# Nanobody substitutions against an EthD family reductase

The target is an EthD family reductase from Sphingomonas.

Target sequence: MAILSLHYRMPEDGTFDFDYYTSEHLRLVQRIWGPLLTQVQVLKGVAAPGSQANPDFALITLLHFASDADLTSALAHPEAGSLQQDIANFSPVLPAMQFNSELAG

Starting nanobody binder, numbered sequentially along the chain: QVQLQESGGGLVQPGGSLRLSCAASGTDIRYNPMGWYRQAPGKERELVASILLFGYKIYAESVEGRFTISRDNVKNTLYLQMNSLKPEDTAMYYCRDEYTKSWGQGTQVTVSS

All structures and effects described here are computed predictions, not measurements.

## L53K+Y56V

Problem: Is L53K+Y56V predicted to let the binder engage the target more strongly than the starting design?

Solution: No, less strongly in the prediction. In the binder's CDR2, L53 rests against target W33, L75, A80 and Q84, and Y56 against L75 and F99. The mutant has no reliable placement. A charge on this largely nonpolar surface, a lost ring, or both could be responsible.

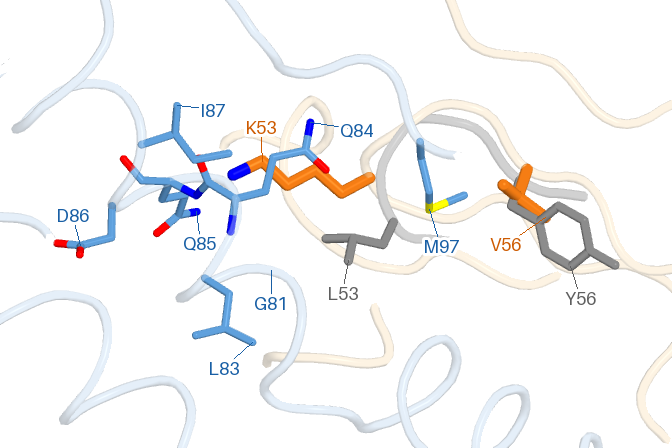
L53K+Y56V overlaid on the earlier pose near target Q84, I87 and M97, with old side chains gray, new ones orange and target residues blue. In every panel, a dashed line is a polar contact in that particular model; only those that persist from model to model count as bonds in the text.

## Y31V

Problem: Is the Y31V mutant expected to bind less well than the running best?

Solution: Yes, less well. Binder Y31, in CDR1, lies against target helix residues Q84 and Q85. With valine, the binding geometry becomes uncertain; a short, branched side chain probably cannot replace the ring's broad face.

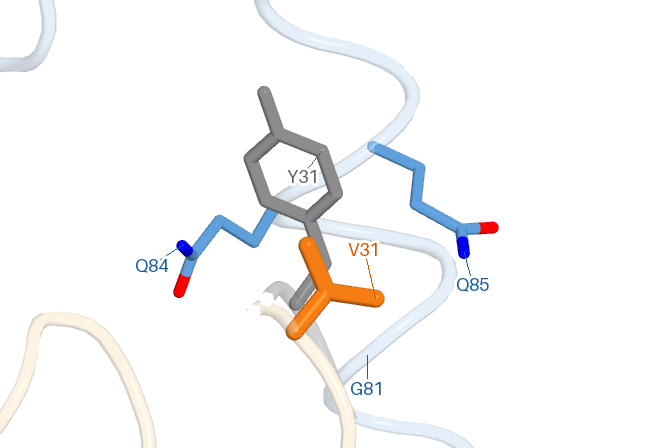
Y31V with target G81, Q84 and Q85.

## L53F

Problem: Is the L53F mutant predicted to bind more tightly than the running best?

Solution: Yes, far more tightly, and it becomes the running best. Binder F53 keeps leucine's contacts with target W33, L75, A80 and Q84, reaches M97, and adds a backbone-to-backbone hydrogen bond with L75. The larger ring seems to fill this hydrophobic site better and settle the loop against the helix.

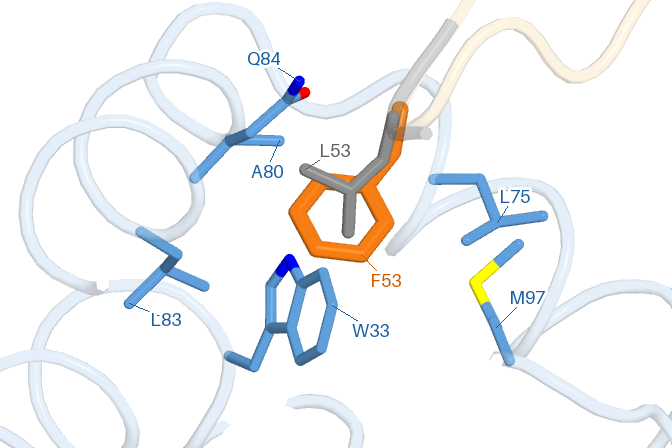
L53F among target W33, L75, A80, Q84 and M97.

## L52E+Y56S

Problem: Would L52E+Y56S help or hurt the modelled interaction?

Solution: Hurt, severely. Binder L52 covers target L75 and A76, while Y56 covers L75 and F99. The mutant finds no convincing pose. Both substitutions put polar groups against nonpolar partners, though their separate costs are unknown.

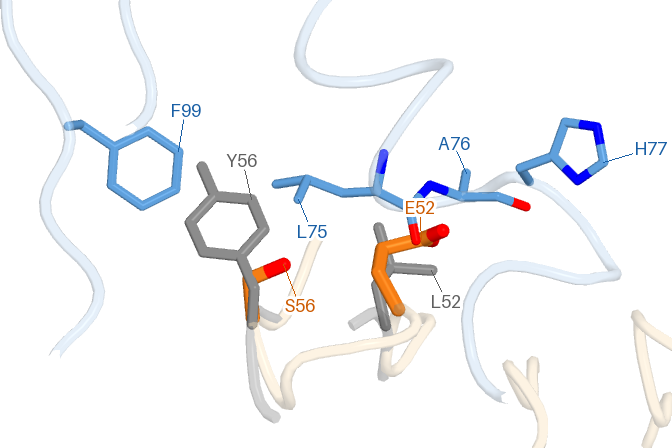
L52E+Y56S overlaid on the earlier pose beside target L75, A76 and F99.

## R30N+F54L

Problem: If R30N+F54L were adopted, would it be worth keeping for predicted binding?

Solution: Yes, predicted binding improves, and both substitutions join the running best. Binder R30 has no stable contact, while N30 just grazes target Q84. Binder L54 retains phenylalanine's backbone hydrogen bond to Q84 and its packing against Q84, P95 and M97, but trades I87 for L94. Binder F53 also gains target L83. The loop may sit more snugly, but neither substitution can be credited alone.

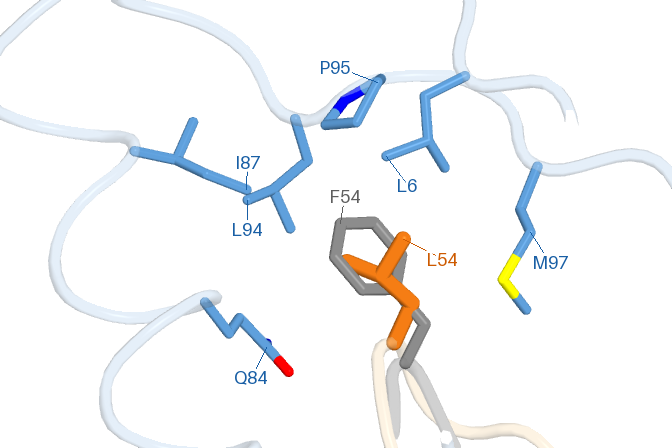
F54L among target Q84, I87, L94, P95 and M97.

## N30L

Problem: In computed binding, is the N30L mutant an improvement or a regression over the running best?

Solution: Neither; it performs on par. Binder N30 only brushes target Q84, and leucine makes no lasting contact. This CDR1 position appears too peripheral for added hydrophobicity to matter, so N30 stays.

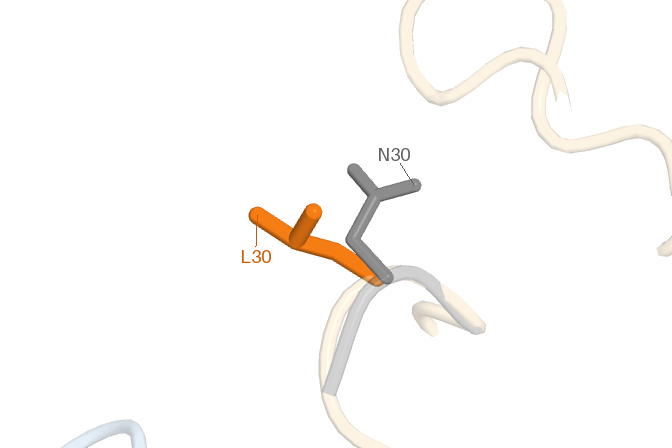
N30L, with no target residue near enough to draw.

## L52I

Problem: Will L52I let the binder engage the target more strongly in the model?

Solution: No, about as strongly. Isoleucine meets the same target residues, L75 and A76, suggesting that either aliphatic shape suits this patch. The running best keeps L52.

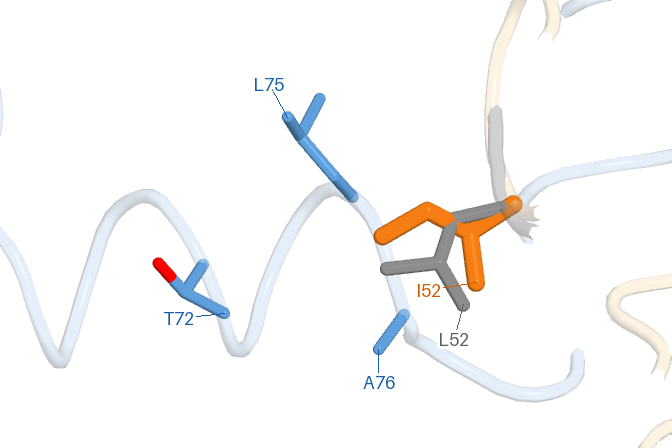
L52I beside target T72, L75 and A76.

## L54N+Y99S

Problem: Is the L54N+Y99S mutant predicted to bind less well than the running best?

Solution: Yes, much less well. Binder L54 nestles against target L94, P95 and M97, and binder Y99, in CDR3, leans on target loop residues P78 and E79. No dependable pose remains. Small polar replacements probably weaken packing at one or both sites.

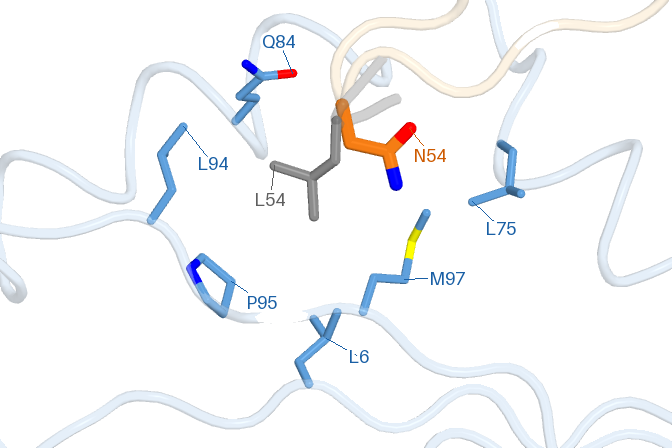
L54N overlaid on the earlier pose near target Q84, L94, P95 and M97.

## F53S

Problem: Is the F53S mutant expected to bind more tightly than the running best?

Solution: No; predicted binding is far weaker. Binder F53 spans target W33, L75, A80, L83, Q84 and M97, and with serine the binder cannot be placed reliably. Serine could still offer a backbone hydrogen bond, so the missing nonpolar bulk is the likely cause.

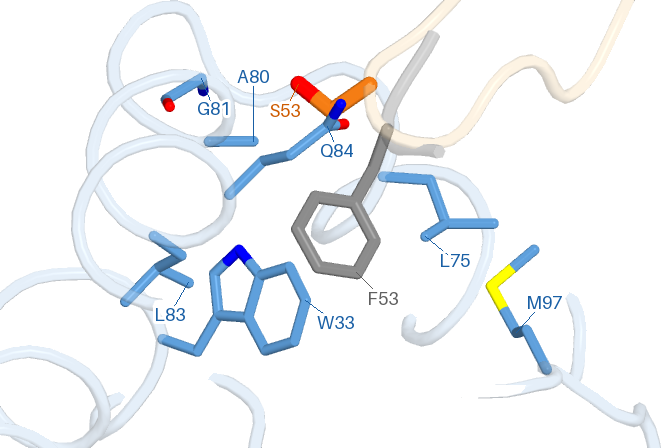
F53S among target W33, L75, L83 and M97.

## P33G

Problem: Would P33G help or hurt the predicted interaction?

Solution: Hurt, and by a lot. Binder P33, in CDR1, sits against target P78, whereas glycine holds no consistent contact. The penalty seems large for so small a patch, so proline may also keep the binder's loop in shape.

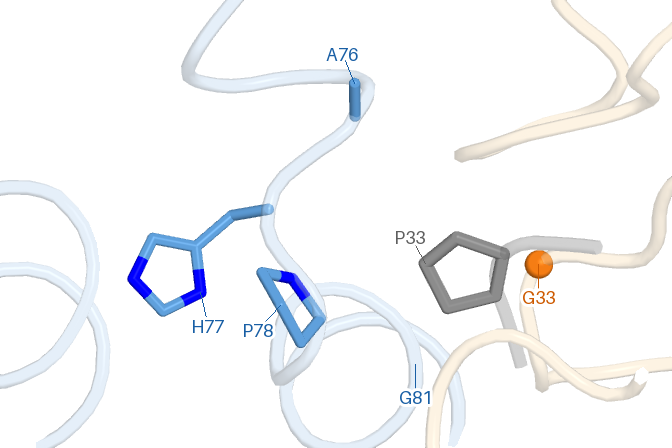
P33G near target A76, H77 and P78.

## F53L+L54S

Problem: Would F53L+L54S be worth keeping for modelled binding?

Solution: No, modelled binding declines sharply, and the pose becomes uncertain. Binder position 53 returns to the less favored leucine beside target W33 and L75, while serine at 54 offers little to target L94, P95 and M97. Both may contribute to the loss.

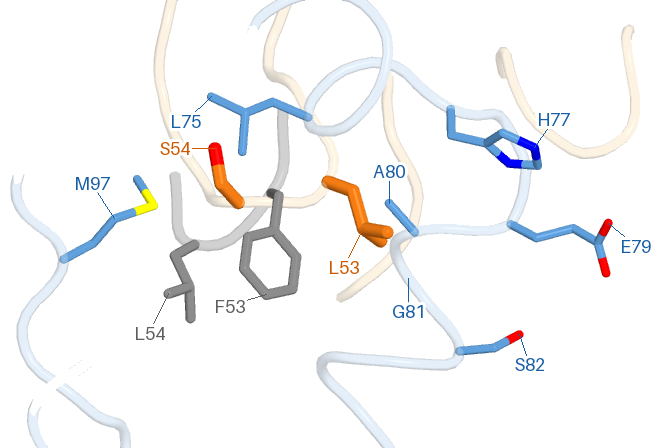
F53L+L54S overlaid on the earlier pose near target L75, A80 and M97.

## F53M+L54F

Problem: In predicted binding, is F53M+L54F an improvement or a regression?

Solution: A large regression. Binder F53 and L54 both grip target Q84 and M97, but the mutant has no clear placement despite staying hydrophobic. An earlier running best accommodates F54, which casts suspicion on flexible methionine replacing the ring at 53, without isolating it.

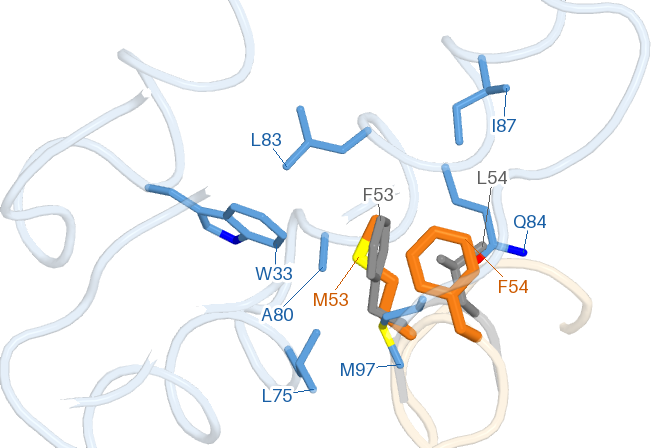
F53M+L54F among target W33, L75, Q84 and M97.

## Y31F+P33W

Problem: Is Y31F+P33W expected to let the binder engage the target more strongly?

Solution: No, far less strongly. Binder Y31 lies along target G81, Q84 and Q85, and P33 meets P78; the mutant lacks a trustworthy pose. One substitution removes only a hydroxyl, while the other swaps compact proline for the largest side chain, making crowding a plausible explanation.

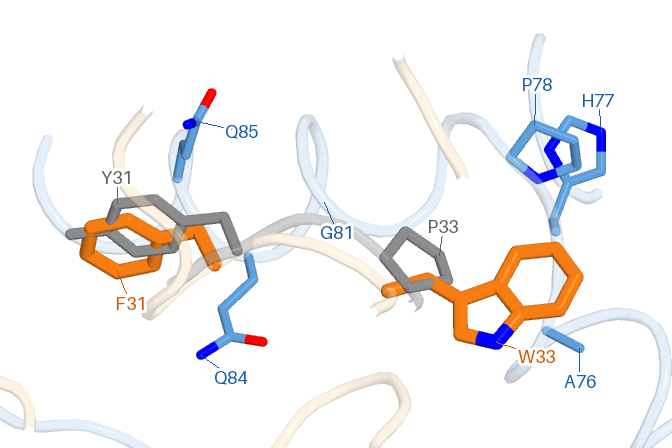
Y31F+P33W near target P78, G81, Q84 and Q85.

## Y31A

Problem: Does the Y31A mutant bind less well than the running best in the prediction?

Solution: Yes, less well. Binder A31 still touches target Q85 but loses G81 and Q84. As with valine, the side chain seems too small to cover this stretch of helix.

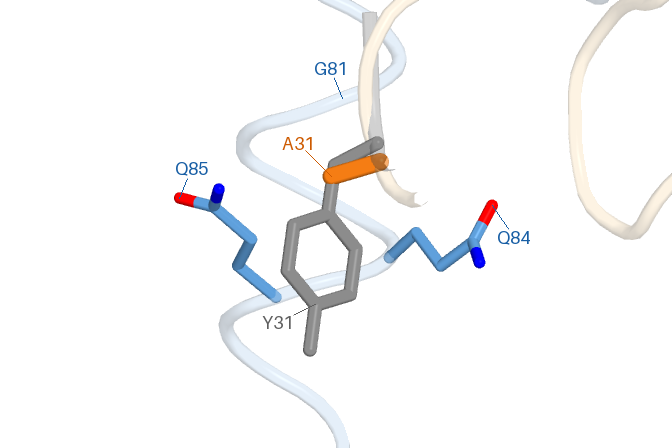
Y31A with target G81, Q84 and Q85.

## Y56G

Problem: Is the Y56G mutant predicted to bind more tightly than the running best?

Solution: No; computed binding is much weaker. Binder Y56 bridges target helix residue L75 and strand residues M97 and F99. Glycine leaves no well-defined pose, probably because it uncovers this hydrophobic patch and may also loosen CDR2.

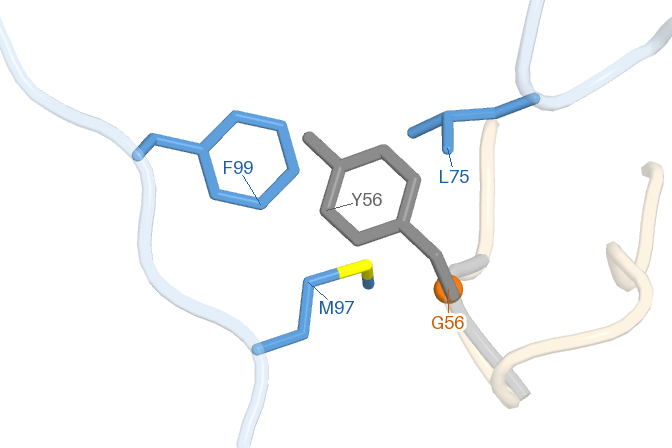
Y56G beside target L75, M97 and F99.

## L52Y

Problem: Would L52Y help or hurt the computed interaction?

Solution: Hurt. Binder Y52 touches target L75 and A76 just as leucine does, so the contacts do not explain the decline. A bulky ring may simply fit less comfortably than leucine or isoleucine.

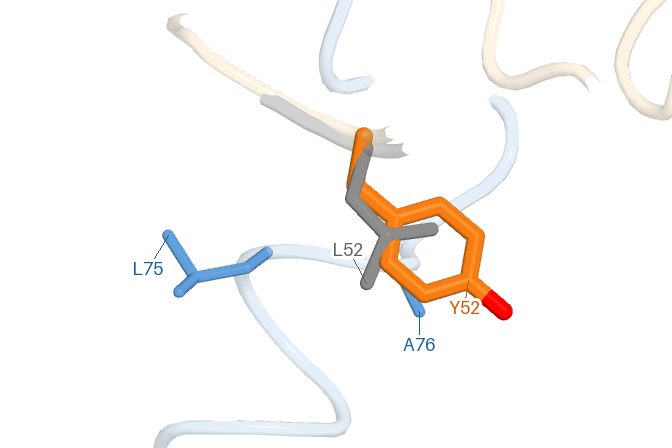
L52Y beside target L75 and A76.

## E98A

Problem: Would E98A be worth keeping for predicted binding?

Solution: Yes, predicted binding improves, and A98 enters the running best. This binder CDR3 position only skims target P78 before and after, but binder P33 gains target A76. Removing a negative charge in the vicinity of target E79 might allow a closer approach, though the contacts do not establish this.

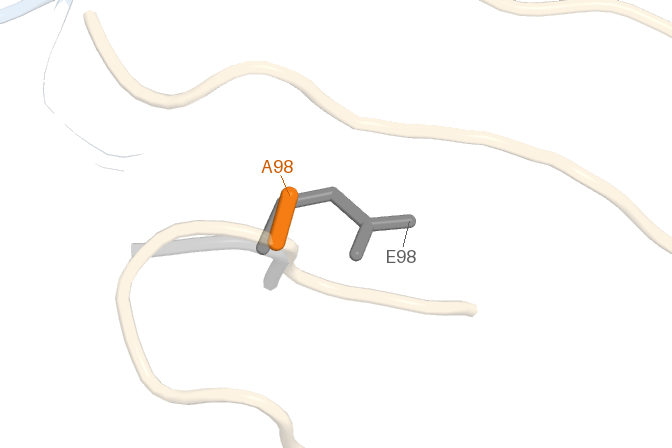
E98A, with no target residue close enough to show.

## Y31F

Problem: In modelled binding, is the Y31F mutant an improvement or a regression?

Solution: Neither; it performs on par, and Y31 stays. Binder F31 preserves the contacts with target G81, Q84 and Q85, suggesting that the ring matters and the hydroxyl is dispensable. This also points to P33W as the likely liability in Y31F+P33W.

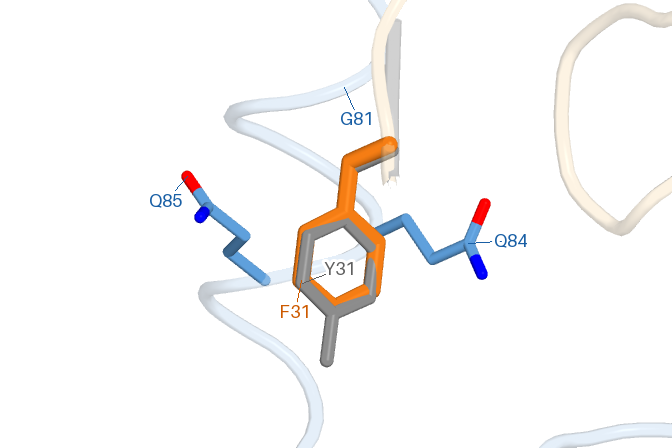
Y31F with target G81, Q84 and Q85.

## The overall best design

The best design carries R30N+L53F+F54L+E98A. It has a confidently modelled interface and is predicted to bind far better than the starting nanobody.

Final sequence: QVQLQESGGGLVQPGGSLRLSCAASGTDINYNPMGWYRQAPGKERELVASILFLGYKIYAESVEGRFTISRDNVKNTLYLQMNSLKPEDTAMYYCRDAYTKSWGQGTQVTVSS

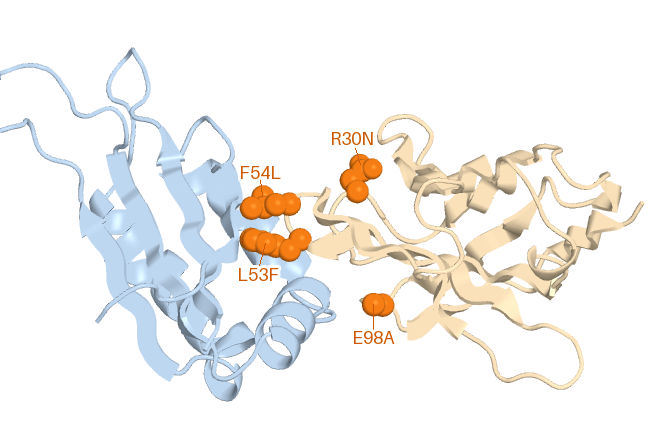
The final complex, with the target pale blue, the binder pale orange and side chains that differ from the start as orange spheres.

## What this target wants

The predictions favor a hydrophobic CDR2 at the center of the interface. Binder position 53 does best as phenylalanine, reaching target W33, L75, L83 and M97. Leucine at binder 54 suits target L94, P95 and M97, and the backbones of 53 and 54 hydrogen-bond to target L75 and Q84, respectively. Binder Y56 covers target L75, M97 and F99, while 52 prefers leucine or isoleucine against target L75 and A76.

Around this core, the predictions favor an aromatic ring at binder 31, proline at 33, and alanine over glutamate at 98. Binder Y99 contacts target P78 and E79, but its own contribution is not isolated. Binder 30 accepts asparagine or leucine equally.

They disfavor small side chains at binder 31, 53 and 56, tyrosine at 52, and glycine or probably tryptophan at 33. Charged or small polar residues in the CDR2 core also fare poorly, although most of that evidence comes from paired substitutions.